Interviewer: The target is the KEOPS complex Cgi121-like subunit, with this sequence: MKTVATTTSIDDIDRFLTAIESISEATGATIQCFDADYVAGERHLRRAVDLAERARQQGTAIADDPAVEILLYAAGRRQINHALEMGVDVGETSVAGVVTGGDEAAAEKQLRESLGATTLDDTDSVELGEEETLRSFFDIADAELSVVDGDLERIILERVALLDVEK

The starting minibinder is: RAARAFYERQFRRYPDLLQKIARLAREFFGEDAPDPEKVTAEELVRWLEEVDDPDFQAALLEALNEAEAQ

Computed backbone of the complex, before any changes:
Amino acid sequence: MKTVATTTSIDDIDRFLTAIESISEATGATIQCFDADYVAGERHLRRAVDLAERARQQGTAIADDPAVEILLYAAGRRQINHALEMGVDVGETSVAGVVTGGDEAAAEKQLRESLGATTLDDTDSVELGEEETLRSFFDIADAELSVVDGDLERIILERVALLDVEK
Amino acid sequence: RAARAFYERQFRRYPDLLQKIARLAREFFGEDAPDPEKVTAEELVRWLEEVDDPDFQAALLEALNEAEAQ
Repeated sequence: MKTVATTTSIDDIDRFLTAIESISEATGATIQCFDADYVAGERHLRRAVDLAERARQQGTAIADDPAVEILLYAAGRRQINHALEMGVDVGETSVAGVVTGGDEAAAEKQLRESLGATTLDDTDSVELGEEETLRSFFDIADAELSVVDGDLERIILERVALLDVEK
Repeated sequence: RAARAFYERQFRRYPDLLQKIARLAREFFGEDAPDPEKVTAEELVRWLEEVDDPDFQAALLEALNEAEAQ
């Protein structure tokens, strides 16, 4: 698995998504992109990818599209419309992307190019997203956050793992 | 907006999917769901974003999987 994290401006979401599909077809990689405000870090995406790949190998995947399966696990929910809220949208946005399988190095490079992330200043690490967005999306109460001493990522990793158990 | 882009692309890729999802919504919600013969992709997506019924969401995902299998 490779990750990409950058701030970019998406003028045409349909063209962007078409480029992603072309990269996926050319490289054999599965590619999913997220609004970084909804992502808790690289471990969040790593767990979502690992669980989605495991479900596919075991024949227990919720979605037939591997990119959709990653999205459902990253959201920790089977409800496709809820999970789609994490998706990339038109405008100036921070994007967190994952590539897995196939030629990951080629897919990562082409994804960075599509995002305009070719500068030396671009960060490769996925950082903690926006706290209010994360708490609202994952329905995290003050009491839960207090139990883990403010560690949002830990709660979100548990939400993601819980989806696998419910299968 | 992210859901809109997703569904509009699926409707282009699988031409019968718009009608199939609209009829599925009518089966679950009756007259509260859009008219399958008149609904546009934009109207259906706006309506879908407000629906949180778990059984409908499971049926939605089934419809998407069936289209993918074609």

Designer: Every structure and every effect on binding discussed here comes from computer prediction, not from measurement.

Interviewer: How does the design with R9->V + R13->Y, both in the binder's first helix, fare?

Designer: It ranks worse than the starting sequence. Binder R9 forms salt bridges with target D14 and E21, hydrogen bonds to T18 and the D14 backbone, and lies against L17, while binder R13 also pairs with E21. Valine merely rests against D14 and L17, and tyrosine against E21. This acidic patch probably misses its positive partners.

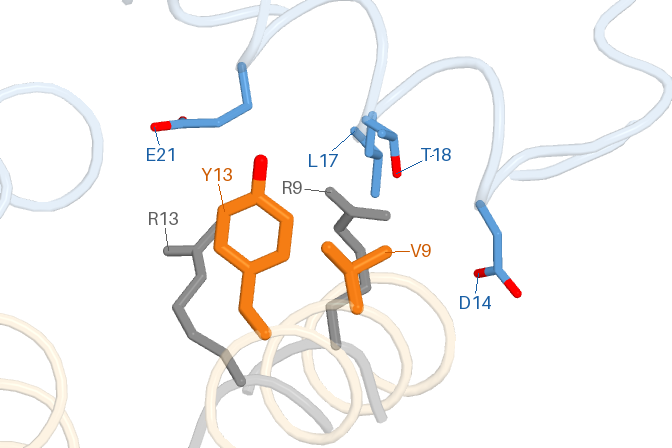
R9->V + R13->Y near target D14, L17, T18 and E21, with old side chains gray, new ones orange and target residues blue. These views use one predicted model apiece and draw its polar contacts as dashes; the text counts only contacts that most of the models share.

Interviewer: What about Y7->N + R13->Y, in the same helix?

Designer: That pair ranks far worse. Binder Y7 normally hydrogen bonds to target N81 and leans on N81 and L84, and binder R13 pairs with target E21. The variant cannot be placed reliably on the target, so its new contacts are unknown. Losing both a ring and a charge may be the cause.

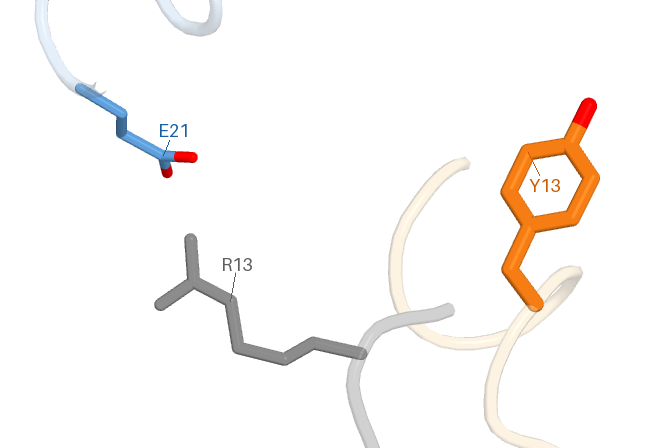
R13->Y beside target E21, with the variant laid onto the earlier design's pose.

Interviewer: And Y7->F + D52->P, in the first helix and a loop?

Designer: This is predicted to be harmful. Phenylalanine still touches target L84, but it lacks tyrosine's hydroxyl and loses target N81. Binder D52 has no stable partner, and proline only grazes target H82. The missing hydrogen bond could matter, although binder Q57 gains one to N81 and proline may also strain the loop.

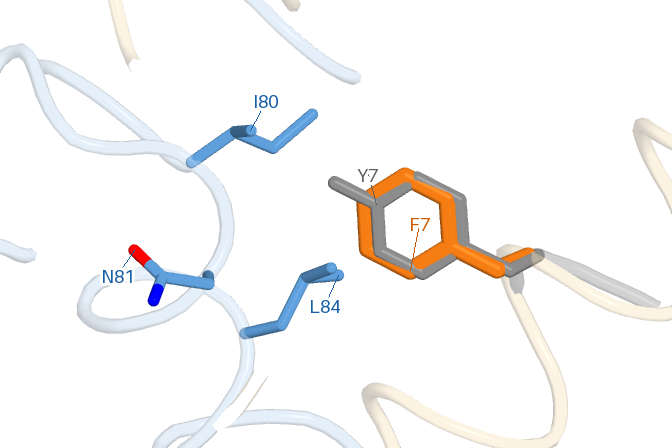
Y7->F beside target I80, N81 and L84.

Interviewer: What happens with A2->Q + E49->I, in the first and third helices?

Designer: The design ranks better and becomes the parent sequence, the one that new edits build on. Glutamine keeps alanine's contact with target G87, and its longer, polar side chain reaches the backbone of target V88 with a hydrogen bond. Binder position 49 goes from no lasting contact to brushing target N81. Nearby, the binder's V51 backbone bonds to N81 and its P54 meets target Q79, though binder Y7 loses target L84. Either edit could be responsible.

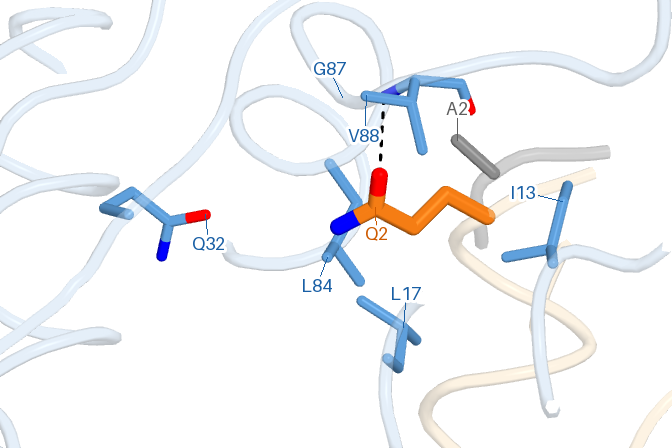
A2->Q among target I13, L17, L84, G87 and V88.

Interviewer: How does A5->Y + R13->F, in the first helix, compare with that parent sequence?

Designer: It ranks far worse. Tyrosine sits against target I13 just as alanine does, so the added bulk finds no new partner. Phenylalanine gives up the salt bridge to target E21 without replacing it, and binder Q2 loses its bond to target V88. Each design so far that removes R13 suffers, suggesting that its charge matters, though another edit always accompanies it.

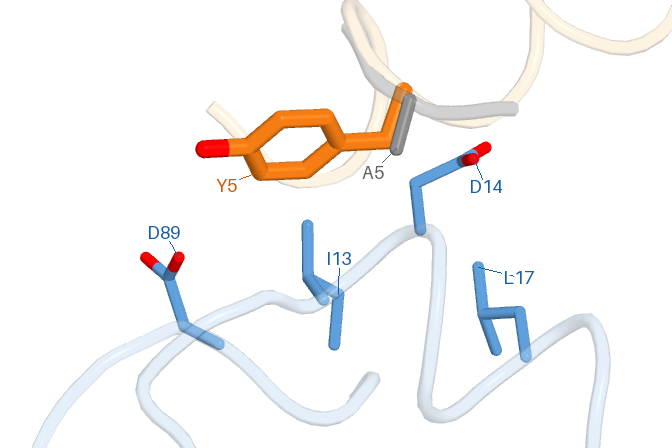
A5->Y near target I13, D14, L17 and D89.

Interviewer: What of Q2->D + Q57->T, in the first and fourth helices?

Designer: The prediction is that they are very harmful. In the parent sequence, Q2 bonds to the target's V88 backbone, while Q57 lies along target Q79 and N81 and bonds to the I80 and N81 backbone. No trustworthy arrangement emerges for the variant. The shorter side chains may fail to reach, and aspartate might be repelled by target D89.

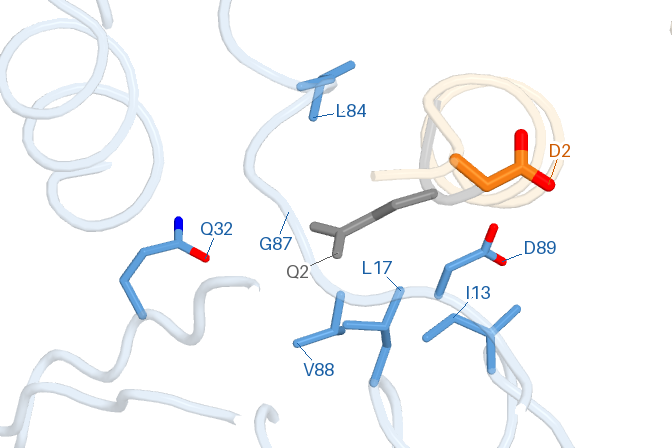
Q2->D near target L84, G87, V88 and D89.

Interviewer: Where does F6->Y + R12->A, in the first helix, land?

Designer: It ranks much worse. Binder F6 nestles against hydrophobic target V68, I80 and L84. Tyrosine keeps I80 and L84 but loses V68, perhaps because a hydroxyl is costly to bury there. Alanine meanwhile removes the salt bridge from binder R12 to target D14, so both edits are plausible causes.

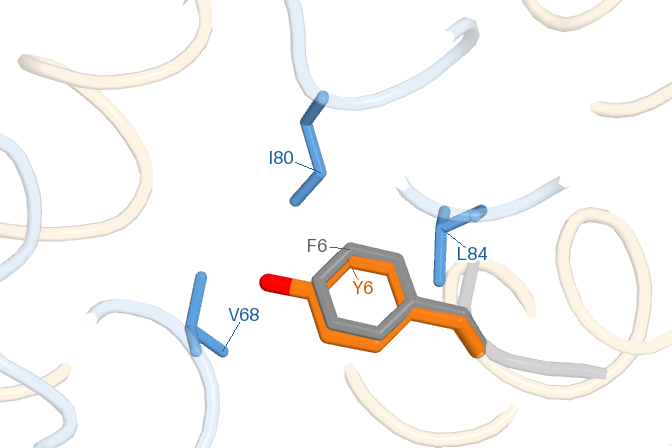
F6->Y beside target V68, I80 and L84.

Interviewer: And Q57->F + E68->R, both in the fourth helix?

Designer: This design ranks far better, and both edits join the parent sequence. Phenylalanine trades glutamine's hydrogen bonds to the target backbone for a broad ring lying across target Q79, I80 and N81. Binder E68 bonds to the backbone of target D65 but puts a negative charge beside that acid. Arginine stays against target D64 and D65 and turns the likely repulsion into a salt bridge. The binder's loop also gains hydrogen bonds to target Q79, through D52 and the D53 backbone. Shape and charge may both contribute.

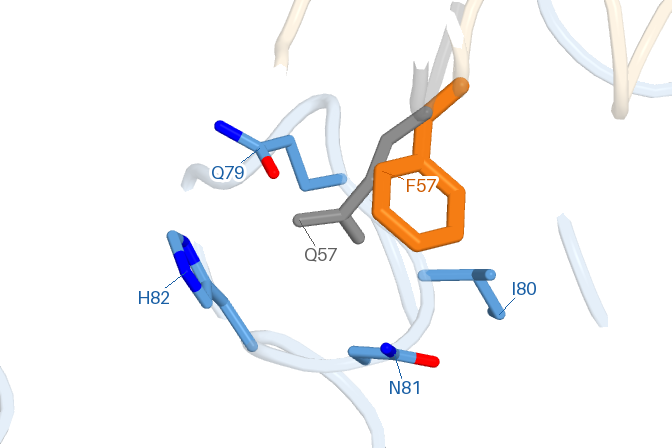
Q57->F beside target Q79, I80, N81 and H82.

Interviewer: Staying in that helix, what does F57->V + N65->F do?

Designer: It is predicted to be very harmful. Valine is much smaller than the ring covering target Q79 to N81, and a phenylalanine side chain cannot make the hydrogen bonds that binder N65 forms with the backbone of target I62 and D64. That reasoning rests on the old contacts, because the variant's placement is too uncertain to interpret.

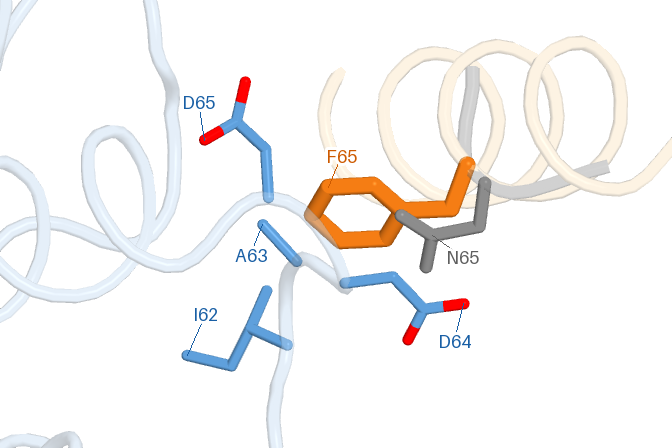
N65->F near target I62, A63, D64 and D65, with the variant laid onto the earlier design's pose.

Interviewer: How about N65->D + R68->A, also in the fourth helix?

Designer: That ranks worse. Aspartate keeps asparagine's bond to the target's D64 backbone, but loses target I62 and A63 and brings a negative charge close to D64. Alanine abandons the salt bridge with target D65. Both edits make the binder more negative opposite an acidic loop, which probably explains the decline.

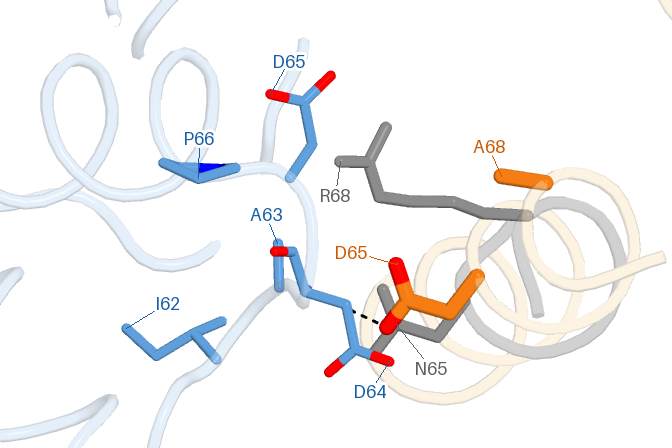
N65->D + R68->A along the target loop from I62 to P66.

Interviewer: Back in the first helix, what comes of Q2->F + R9->Y?

Designer: The result ranks far worse. Phenylalanine adds contact with target I13 and L17 but drops the hydrogen bond to target V88. Tyrosine rests on target L17 and T18, without arginine's hydrogen bonds or its salt bridges to target D14 and E21. Extra hydrophobic contact apparently cannot make up for that polar network.

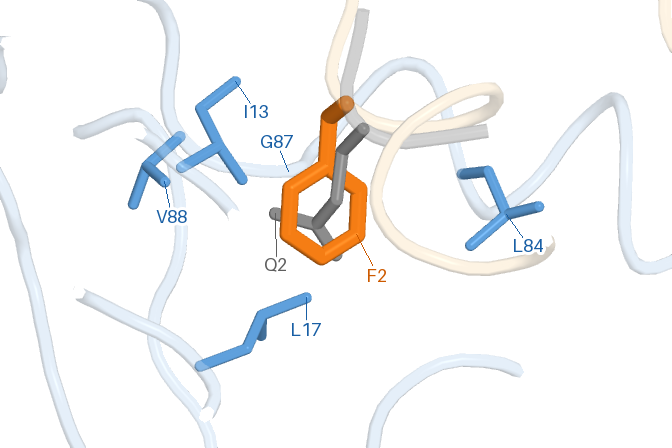
Q2->F among target I13, L17, L84, G87 and V88.

Interviewer: And A3->T + V45->I, in the first and third helices?

Designer: These are predicted to be helpful, and the parent sequence takes on both. Threonine touches target L84 as alanine does, and neither residue at binder position 45 holds a contact with the target. The binder's V51 backbone even loses its bond to target N81. The contacts do not explain this gain.

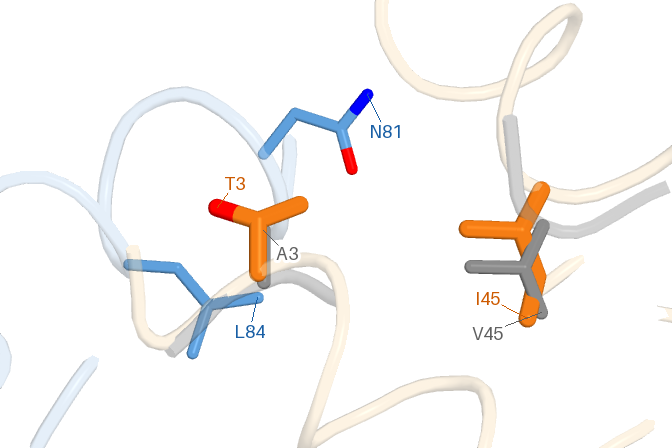
A3->T + V45->I shown with target N81 and L84.

Interviewer: What is the prediction for Q2->W + R9->E, in the first helix?

Designer: The pair comes out as very harmful. Glutamine touches target L84 and G87, whereas tryptophan spreads over I13, F16, L17, G87 and V88. Glutamate, however, replaces arginine's network with a negative charge next to target E21, and binder R12 loses its salt bridge to target D14. Charge reversal is a likely culprit, though a bulky ring at position 2 may carry its own cost.

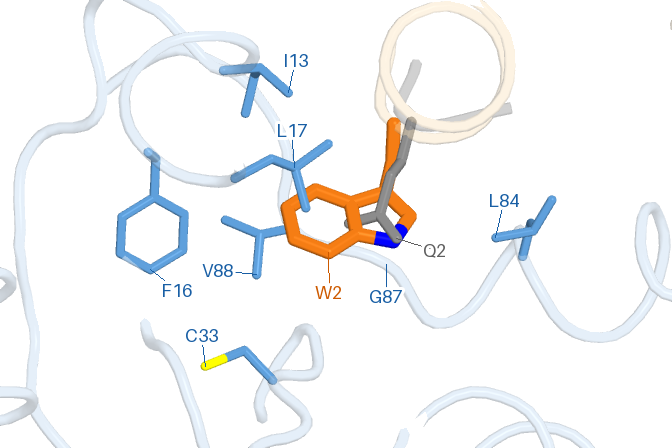
Q2->W among target I13, F16, L17, G87 and V88.

Interviewer: How does F57->H + R68->H, in the fourth helix, turn out?

Designer: It ranks far worse. Binder H57 retains target Q79 but loses I80 and N81, and the binder loop's hydrogen bonds to Q79 disappear. Binder H68 still touches target D64 and D65, without the salt bridge. Histidine is more polar than phenylalanine and usually uncharged, so it seems a poor substitute in either role.

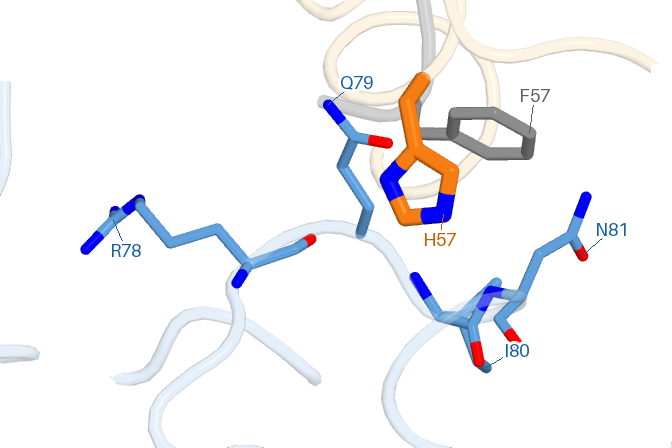
F57->H beside target R78, Q79, I80 and N81.

Interviewer: What if Q2->A + F57->Q restores the starting residues at those positions?

Designer: Then the design ranks much worse than the parent sequence. Alanine keeps target G87 but loses L84. Glutamine bonds to the target's N81 backbone, yet no longer lies against I80, and binder D52 and D53 again let go of target Q79. The phenylalanine may therefore help position that loop as well.

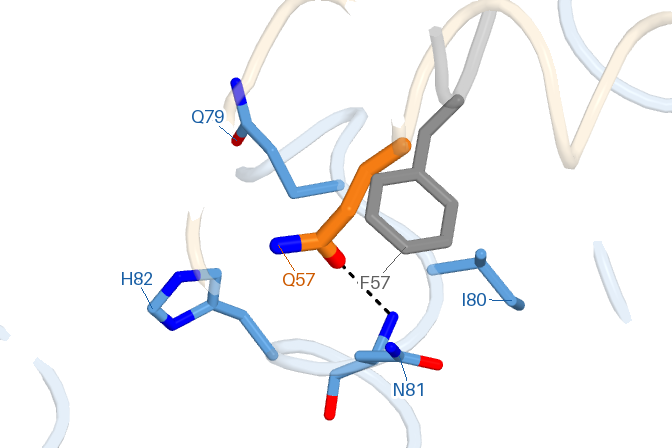
F57->Q beside target Q79, I80, N81 and H82.

Interviewer: And Q2->A + R68->A, near opposite ends of the binder's chain?

Designer: This combination is predicted to be harmful. Position 2 again loses target L84, and position 68 loses target D64 and D65, salt bridge included. The rest of the interface holds, which may be why the drop is smaller than when Q2->A comes with F57->Q.

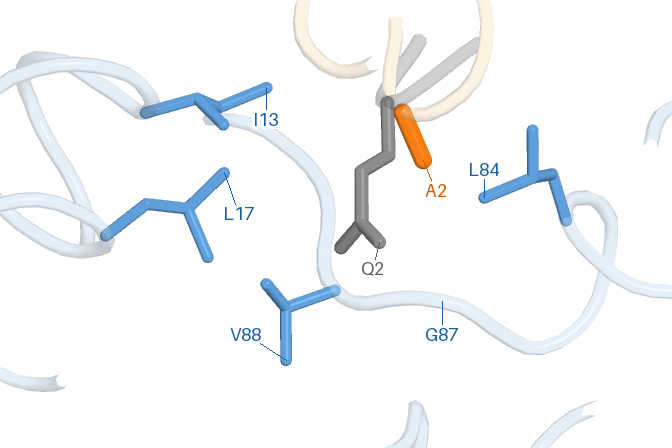
Q2->A near target I13, L17, L84, G87 and V88.

Interviewer: What about F57->Q + R68->A, in the fourth helix?

Designer: It ranks far worse. Glutamine recovers its bonds to the backbone of target I80 and N81, but the ring's coverage and the loop's bonds to target Q79 are gone. Alanine only skims target D64 and cannot pair with D65. Among the pairings of Q2->A, F57->Q and R68->A, those that remove F57 fare worst, suggesting that it matters most of the three.

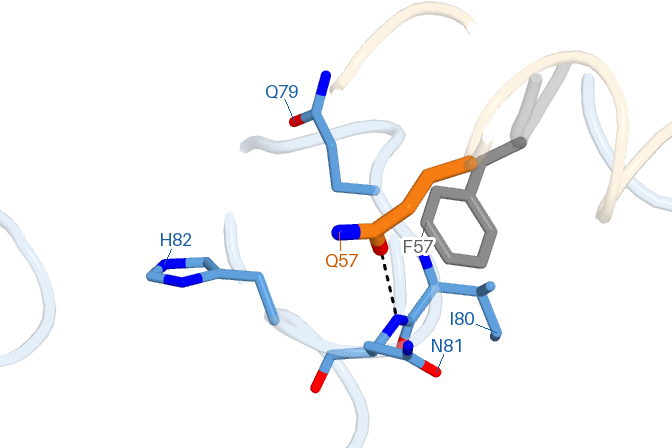
F57->Q shown with target Q79, I80, N81 and H82.

Interviewer: Which design is best overall?

Designer: The one carrying A2->Q + A3->T + V45->I + E49->I + Q57->F + E68->R. It ranks far better than the start, and its interface is predicted with confidence. Its sequence is: RQTRAFYERQFRRYPDLLQKIARLAREFFGEDAPDPEKVTAEELIRWLIEVDDPDFFAALLEALNEARAQ

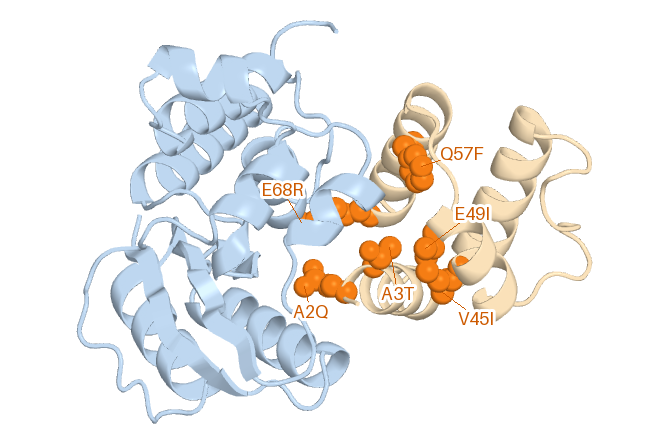
The whole final complex, with the target pale blue, the binder pale orange and side chains that differ from the start as orange spheres.

Interviewer: So what does this target want from a binder?

Designer: The edits come in pairs, so individual roles are inferred, but the predictions favor positive charge facing both acidic patches. That means arginines at binder positions 9, 12 and 13 for target D14 and E21, and at 68 for target D65. They also favor phenylalanine at 57, across target Q79 to N81, and at 6, against target I80 and L84.

Hydrogen bonds complete the modelled interface: binder Y7 to target N81, binder N65 to the backbone of target I62 and D64, and binder D52 and D53 to target Q79. Binder Q2 and T3 suit the edge by target L84.

The predictions argue against putting acids beside the target's acidic patches, exchanging salt-bridging arginines for rings or small side chains, and making position 57 smaller or more polar.